The binder covers a surface of an HTH arsR-type domain-containing protein made up of helices, neighboring strands and connecting loops. Small residues and nonpolar patches lie there among histidines and several arginines.

Target sequence: MALTEGPLDLDRAGRLAGTFKALGDPVRLRLLSMIASAADGEICVCDLTEAFSLTGPTISHHLRILREAGLVHGTRRGTWVYYRALPAELTRLAGVLVADRAALTPA

The starting design is a 93-residue minibinder that meets this surface with its strands, its loops and its first helix.

Starting sequence: GGKRVKLPEEKAEKILEEILEYLAEENGLEPEEVDVHLFQAETSASLILATELDFDPEDIAEIFEKHGFKVEEKVEAFPEYNGAYVEFFVLEQ

Here is the predicted structure of the unmutated complex.
């Protein structure tokens, strides 16, 4: 799983690159941070739009990128959509980057 | 041509139910699969949907008109992600 455990094959590299690209934007990182740190474990899309000076389509665009990358999930409750971060996927991505100190130290 | 307005809660819920049902049917989706957002501010509201969804803008407008509102549409594109969205601004009738 970690990069230090062996060379990635092309398919895994492609999927990982797509997910990291989804994170490679300051607006998306901030959106993800707000969603992941929400006190109730989820946040209404209406509160997300108030936090940014961005148009509705721009917010929807960024949320779609995060959703399609498997980083957030939207649930509609009545009028509003609530977003929550997906901790299993975030943990998996963190694990890709965690380096075993022994694996990186020359013998 | 009208003034932008916020939707009353009960109207927003009813309109959204009808929009979701319409879009789900037109696209062969379940309502929870439909990527639609309603954004409200203190004095305005807009409905956002991806242009890749199958829909007729006139059908969206008719749903709003049934509940006493007009809409004005605008398209915003995001070429680096090959995506575009239609924003329907809610107007008083």
């Amino acid at each position: 799983m970690a990069l230090t455990e062996g060379p990635l094959d092309l398919d895994r590299a492609g999927r990982l690159a797509g997910t990291f690209k989804a994170l490679g934007d300051p607006v998306r990182l901030r959106l993800l941070s707000m969603i992941a740190s929400a006190a109730d474990g989820e946040i209404c899309v209406c509160d997300l739009t108030e936090a940014f000076s961005l148009t509705g389509p721009t917010i929807s665009h960024h949320l779609r990128i995060l959703r399609e990358a498997g980083l957030v999930h939207g649930t509609r409750r009545g009028t509003w959509v609530y977003y929550r971060a997906l901790p299993a996927e975030l943990t998996r991505l963190a694990g890709v980057l965690v380096a075993d100190r022994a694996a990186l130290t020359p013998a | 041509g009208g003034k932008r307005v916020k939707l009353p809660e009960e109207k927003a819920e009813k309109i959204l139910e009808e929009i979701l049902e319409y879009l789900a049917e037109e696209n062969g989706l379940e309502p929870e699969e439909v990527d639609v957002h309603l954004f409200q501010a203190e004095t305005s509201a807009s409905l956002i949907l991806a242009t890749e969804l199958d829909f007729d803008p006139e059908d969206i407008a008719e749903i709003f008109e049934k509940h006493g509102f007009k809409v004005e549409e605008k398209v915003e594109a995001f070429p680096e992600y090959n995506g575009a969205y239609v924003e329907f601004f809610v107007l008083e009738q």

All the structures and binding outcomes here come from computation, and none has been measured. Each round makes substitutions in the template, meaning the best binder so far, and is judged against it.

Round 1. The binder's Leu16, in the first helix, rests against Thr79 in a target loop. What happens with alanine in place of Leu16?

Prediction: Modelled affinity falls, and the template stays. The variant cannot be placed reliably on the target, so its contacts are unknown. Alanine may be too short to reach the loop or to support the binder's own helix.

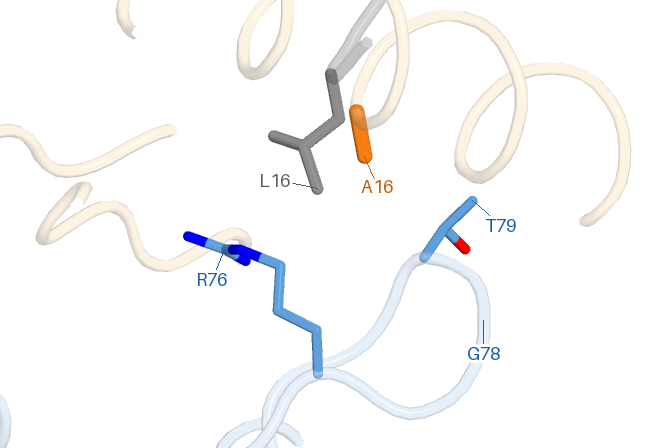
Alanine in place of Leu16 near target Arg76, Gly78 and Thr79, with the old side chain gray, the new one orange and target residues blue. These views use one predicted model apiece and draw its polar contacts as dashes; the text goes by what most predictions agree on, which may be fewer bonds.

Round 2. Binder Glu13, in the first helix, grazes target Thr79, while Glu87 in the binder's fourth strand lies against target Pro57. What follows from aspartate in place of Glu13 and tyrosine in place of Glu87?

Prediction: The pair is predicted to be severely damaging, and no dependable complex emerges. A bulky ring might crowd the target's proline, but neither substitution is tested alone.

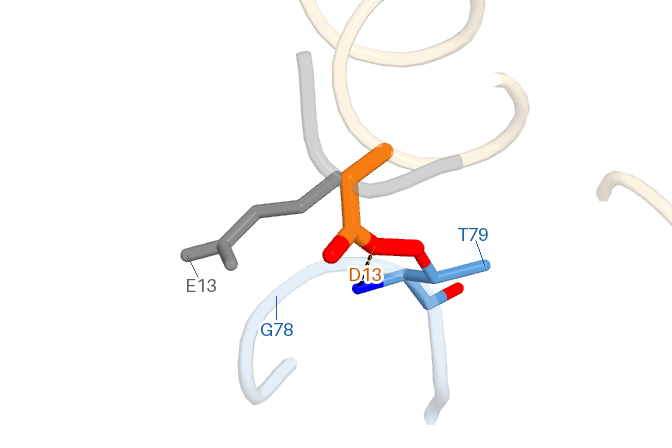
Aspartate in place of Glu13, beside target Gly78 and Thr79.

Round 3. Phe78, in the binder's third strand, touches target Pro57, Thr58 and His61. How does asparagine in place of Phe78 fare?

Prediction: Computed affinity falls. The binding geometry is uncertain, but a small polar amide probably cannot cover this stretch of helix as a phenyl ring does.

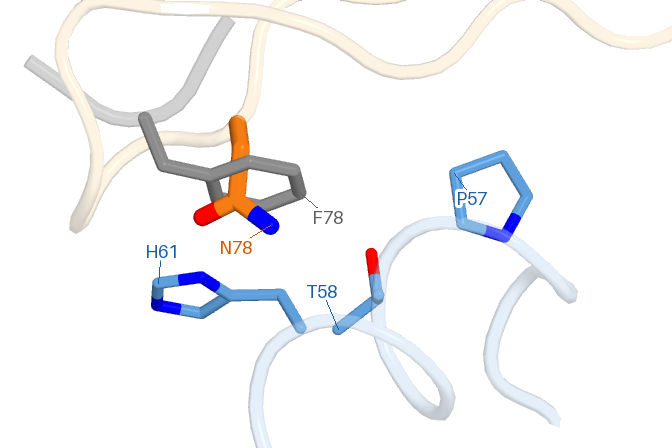
Asparagine in place of Phe78, with target Pro57, Thr58 and His61.

Round 4. His37, in the binder's first strand, sits against target Val45, Ser60 and Val81 and hydrogen-bonds to Ser60 and Tyr83. What comes of leucine in place of His37, together with tyrosine in place of Glu87, the neighbor of target Pro57?

Prediction: Expected affinity falls steeply, with no trustworthy arrangement to inspect. Leucine cannot make histidine's hydrogen bonds. However, the tyrosine also appears in round 2, so it could contribute to both losses.

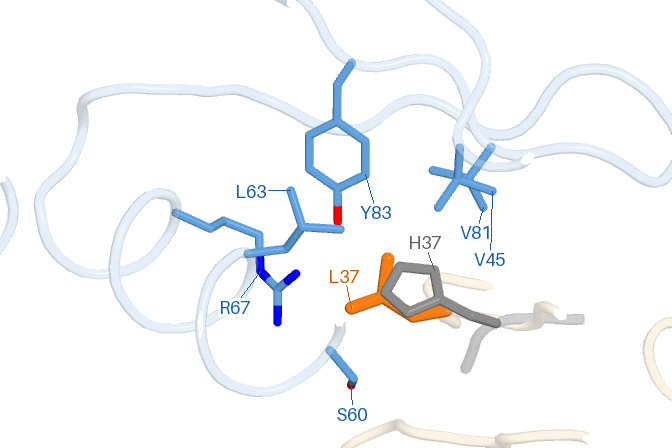
Leucine in place of His37, among target residues including Val45, Ser60, Val81 and Tyr83.

Round 5. Glu52, in a binder loop, forms a salt bridge with target Arg64. What does aspartate in place of Glu52 do?

Prediction: The substitution is predicted to be advantageous and enters the template. The salt bridge remains. Aspartate carries the same charge on a side chain one carbon shorter, so it may give up less freedom of movement on pairing with the arginine.

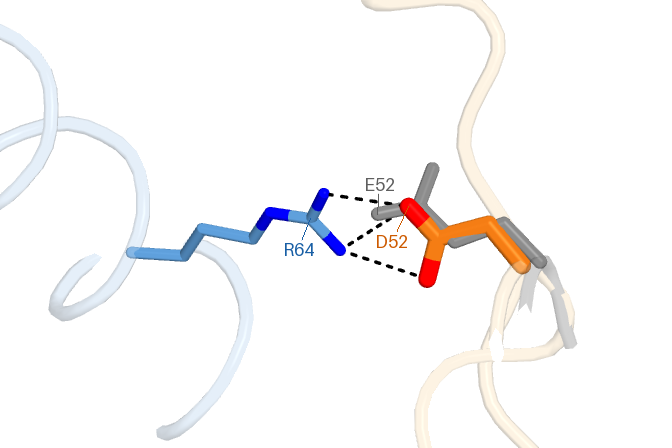
Aspartate in place of Glu52, with target Arg64.

Round 6. Ile48, in the binder's second strand, meets Gly56 and Pro57 at the start of a target helix. What is the effect of valine in place of Ile48?

Prediction: Modelled affinity rises, and valine is carried forward. It touches the same residues, so the contacts alone do not explain the gain. A smaller branched side chain may let the sheet settle more comfortably against the helix.

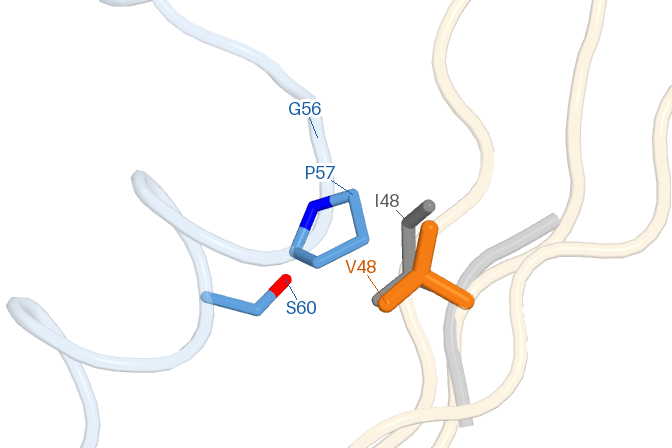
Valine in place of Ile48, near target Gly56, Pro57 and Ser60.

Round 7. In the binder's loops, Ala41 has no lasting target contact, while Tyr81 leans on target His61 and Ile65. What happens with aspartate in place of Ala41 and glutamate in place of Tyr81?

Prediction: Computed affinity rises, and both substitutions join the template. Binder Glu81 keeps those contacts and adds a salt bridge to target Arg28 and a hydrogen bond to target His61, while binder Asp41 finds no steady partner. The new charge pairing is a plausible cause, although the two effects cannot be separated.

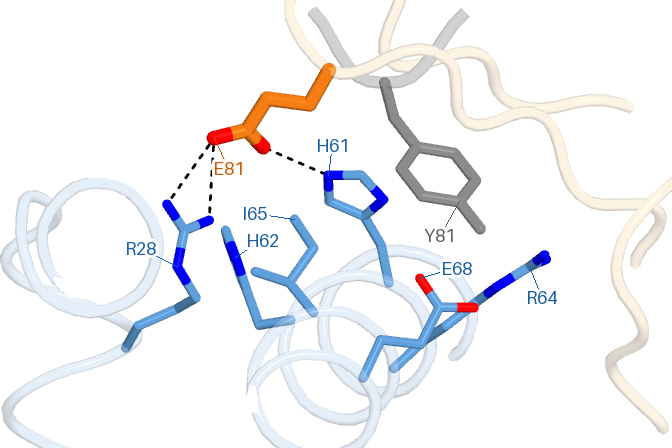
Glutamate in place of Tyr81, among target residues including Arg28, His61 and Ile65.

Round 8. Glu76, in the binder's third strand, hydrogen-bonds to target Thr55 and Thr58 and touches Pro57. How does isoleucine in place of Glu76 fare?

Prediction: It is predicted to be tolerated, and the template is unchanged. Isoleucine keeps only the proline contact, and binder Tyr85 loses touch with target Pro57 and Ser60. The lost hydrogen bonds may be worth little because water competes for the same groups.

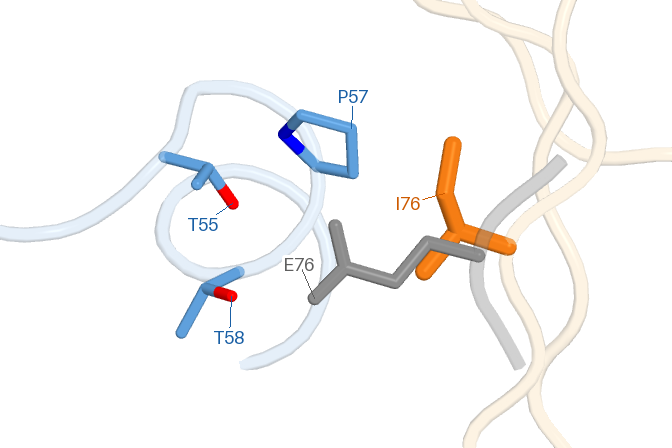
Isoleucine in place of Glu76, with target Thr55, Pro57 and Thr58.

Round 9. Phe39, in the binder's first strand, nestles among target Val45, Thr49, Gly56 and Ile59. What follows from asparagine in place of Phe39?

Prediction: Modelled affinity falls sharply, and the binder's position becomes uncertain. Asparagine probably leaves this largely nonpolar patch underfilled while bringing in polar groups that are costly to bury.

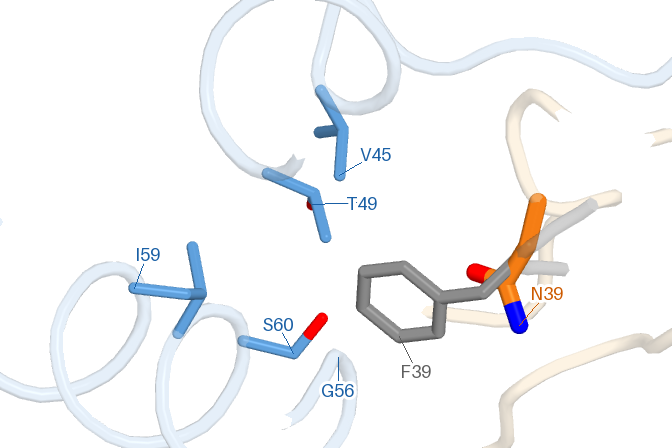
Asparagine in place of Phe39, with target Val45, Thr49, Gly56, Ile59 and Ser60.

Round 10. Leu20, in the binder's first helix, lies along target Arg76. What does histidine in place of Leu20 do?

Prediction: Expected affinity holds about level, and the template keeps leucine. Histidine both touches and hydrogen-bonds to the arginine, and binder Glu13 gains a backbone hydrogen bond with target Thr79. Losses may offset these gains: the backbone bond from binder Val36 to target Arg76 disappears, and binder Leu16 and His37 part from target Thr79 and Val45, respectively.

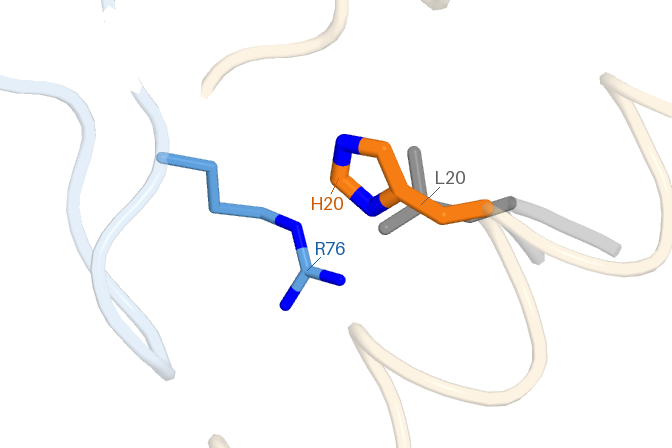
Histidine in place of Leu20, beside target Arg76.

Round 11. Asp35, in a binder loop, makes a salt bridge with target Arg67, and binder Phe78 covers target Pro57, Thr58 and His61. What comes of glutamine in place of Asp35 and histidine in place of Phe78?

Prediction: Together they are predicted to be damaging. Glutamine still touches the arginine, trading the salt bridge for a hydrogen bond. The new histidine misses the proline, and binder Tyr85 leaves target Ser60. Either the lost charge or the smaller, more polar ring could be responsible.

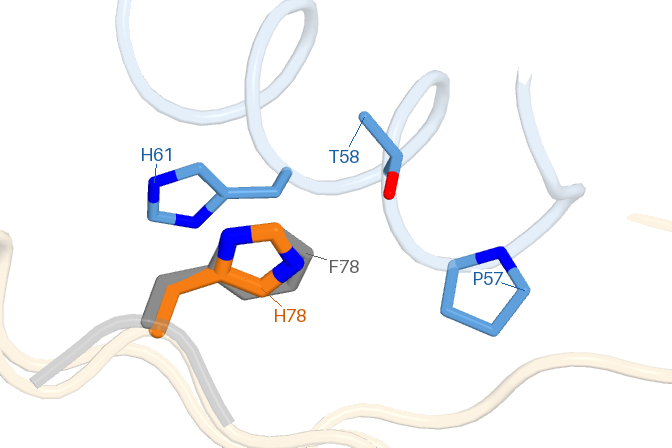
Histidine in place of Phe78, with target Pro57, Thr58 and His61.

Round 12. Binder His37 now contacts target Val45, Ser60, Val81 and Tyr83, hydrogen-bonding to the serine and tyrosine. What happens with tryptophan in place of His37?

Prediction: Computed affinity falls. Tryptophan touches only the serine and makes neither hydrogen bond. Binder Glu13 gains contact with target Thr79, but binder Leu38 leaves target Trp80 and binder Glu76 loses its bonds to the target's threonines. The larger ring seems to fit poorly and shift the surrounding interface.

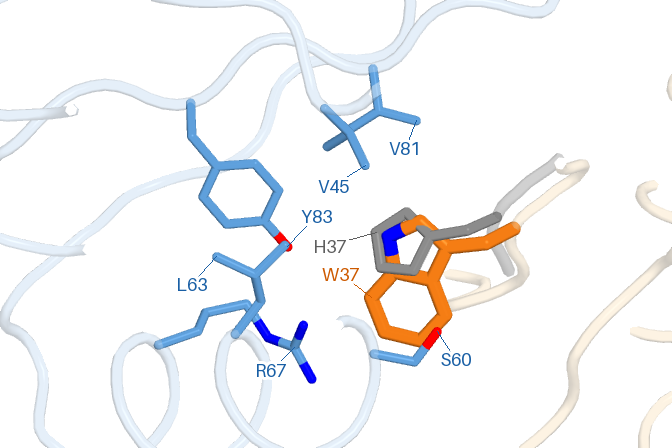
Tryptophan in place of His37, among target residues including Val45, Ser60, Val81 and Tyr83.

Round 13. Binder Asp35 pairs with the charge of target Arg67. What is the effect of tryptophan in place of Asp35?

Prediction: The substitution is predicted to be tolerated but is not adopted. Tryptophan spreads over target Leu63, Arg64, Arg67 and Tyr83 and hydrogen-bonds to Ser60. The wider contact may compensate for losing the salt bridge and some contacts of binder His37, Leu38 and Glu76, and for binder Glu81 approaching the like-charged target Asp25.

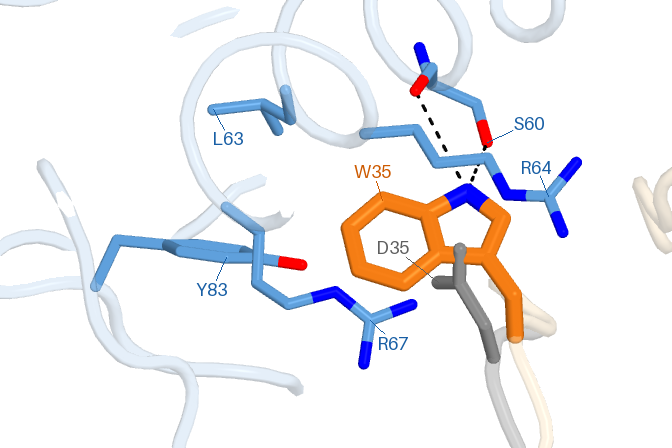
Tryptophan in place of Asp35, with target Ser60, Leu63, Arg64, Arg67 and Tyr83.

Round 14. Binder Glu76 bonds to target Thr55 and Thr58 and rests on Pro57. How does valine in place of Glu76 fare?

Prediction: Modelled affinity is essentially unchanged, and glutamate stays. Valine touches only the proline, which binder Tyr85 no longer reaches. As with isoleucine, the result suggests that the hydrogen bonds here are replaceable.

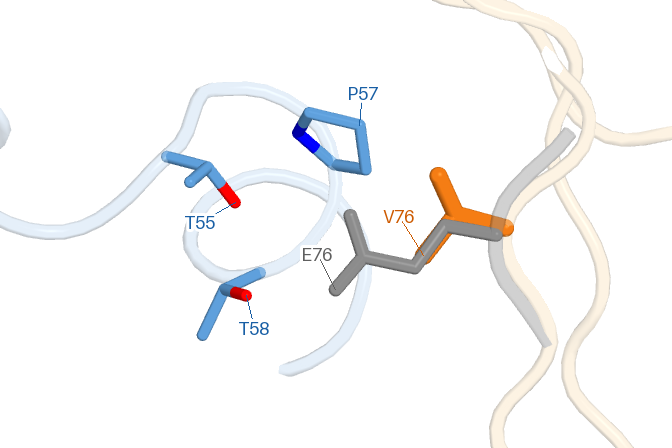
Valine in place of Glu76, with target Thr55, Pro57 and Thr58.

Round 15. Binder Leu16 touches target Thr79, and binder Phe39 sits among target Val45, Thr49, Gly56 and Ile59. What follows from tryptophan in place of Leu16 and aspartate in place of Phe39?

Prediction: The combination is predicted to be severely damaging. Tryptophan reaches target Arg76 and Thr79 and hydrogen-bonds to the backbone of Gly78. Aspartate, however, retains only target Thr49, and binder His37 separates from target Tyr83. Given round 9, exchanging the ring for a charge on a nonpolar patch is the likelier cause, though it is not isolated.

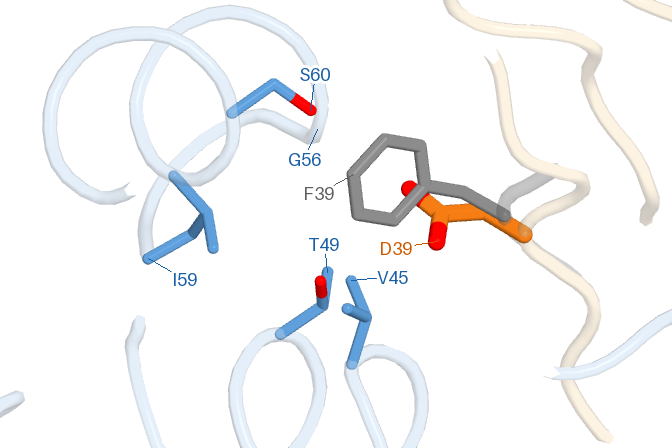
Aspartate in place of Phe39, with target Val45, Thr49, Gly56, Ile59 and Ser60.

Round 16. The ring of binder Phe78 spans target Pro57, Thr58 and His61. What does glutamate in place of Phe78 do?

Prediction: Expected affinity falls a long way. Glutamate makes no stable target contact, and binder His37 and Glu76 lose some of theirs, although binder Tyr85 gains others. The carboxylate probably prefers water to the surface that the ring covers.

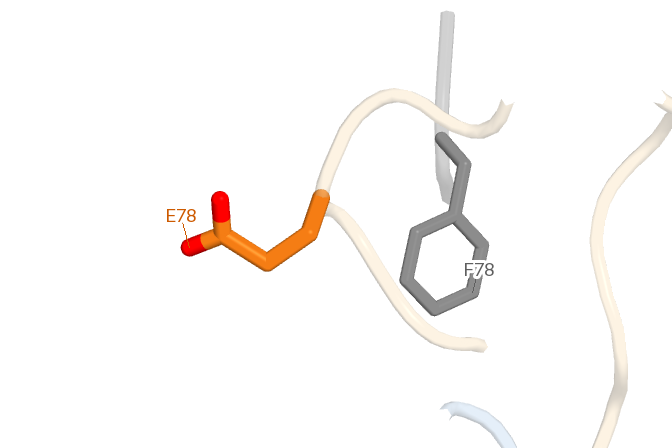
Glutamate in place of Phe78, with the old binder laid onto the new pose and no target residue near enough to draw.

Round 17. What happens with isoleucine in place of Phe78, the binder residue lying across target Pro57, Thr58 and His61?

Prediction: The substitution is predicted to be damaging. Isoleucine reaches only target His61, which loses its hydrogen bond with binder Glu81. Nonpolar character alone appears insufficient without the breadth of the ring.

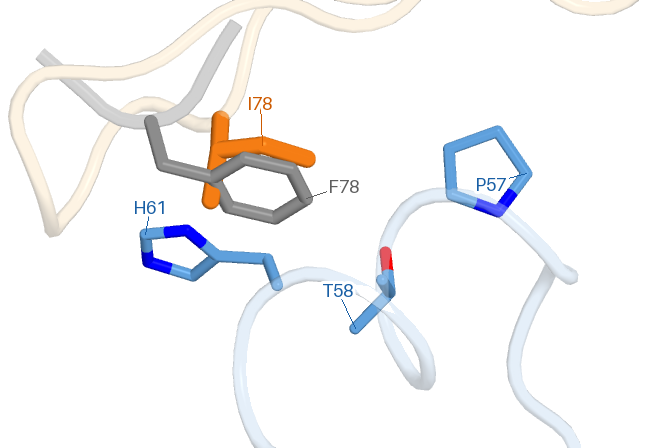
Isoleucine in place of Phe78, with target Pro57, Thr58 and His61.

The best design overall is the template from round 7, with a predicted affinity far above that of the start. It carries aspartate in place of Ala41, valine in place of Ile48, aspartate in place of Glu52 and glutamate in place of Tyr81.

Final sequence: GGKRVKLPEEKAEKILEEILEYLAEENGLEPEEVDVHLFQDETSASLVLATDLDFDPEDIAEIFEKHGFKVEEKVEAFPEENGAYVEFFVLEQ

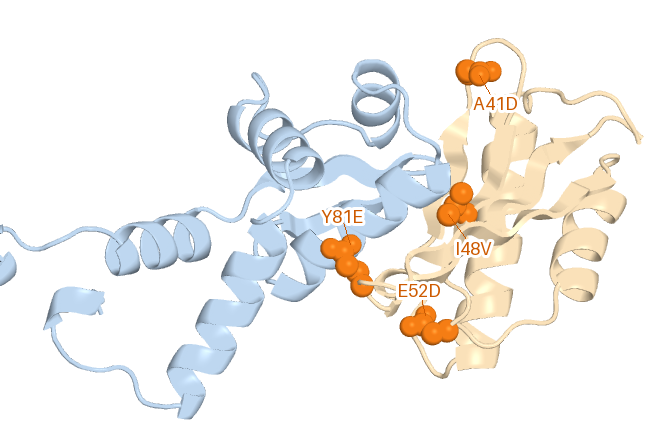
The final complex, with the target pale blue, the binder pale orange and side chains that differ from the start as orange spheres.

Against this target, the predictions favor a binder sheet with phenylalanine at 39, facing target Val45 and Ile59, and at 78, facing target Pro57, Thr58 and His61. They favor histidine at binder position 37, bonding to target Ser60 and Tyr83, a compact valine at 48, and leucine over alanine at 16. In the binder's loops, acidic side chains suit the target's arginines: aspartate at 52 for Arg64 and glutamate at 81 for Arg28, the latter tested only alongside aspartate at 41. Binder positions 20, 35 and 76 accept the single substitutions tried without clear gain.

The predictions argue against small polar or acidic residues at binder positions 39 and 78, isoleucine at 78 and tryptophan at 37. Tyrosine at 87 is also suspect, though the evidence comes only from paired substitutions.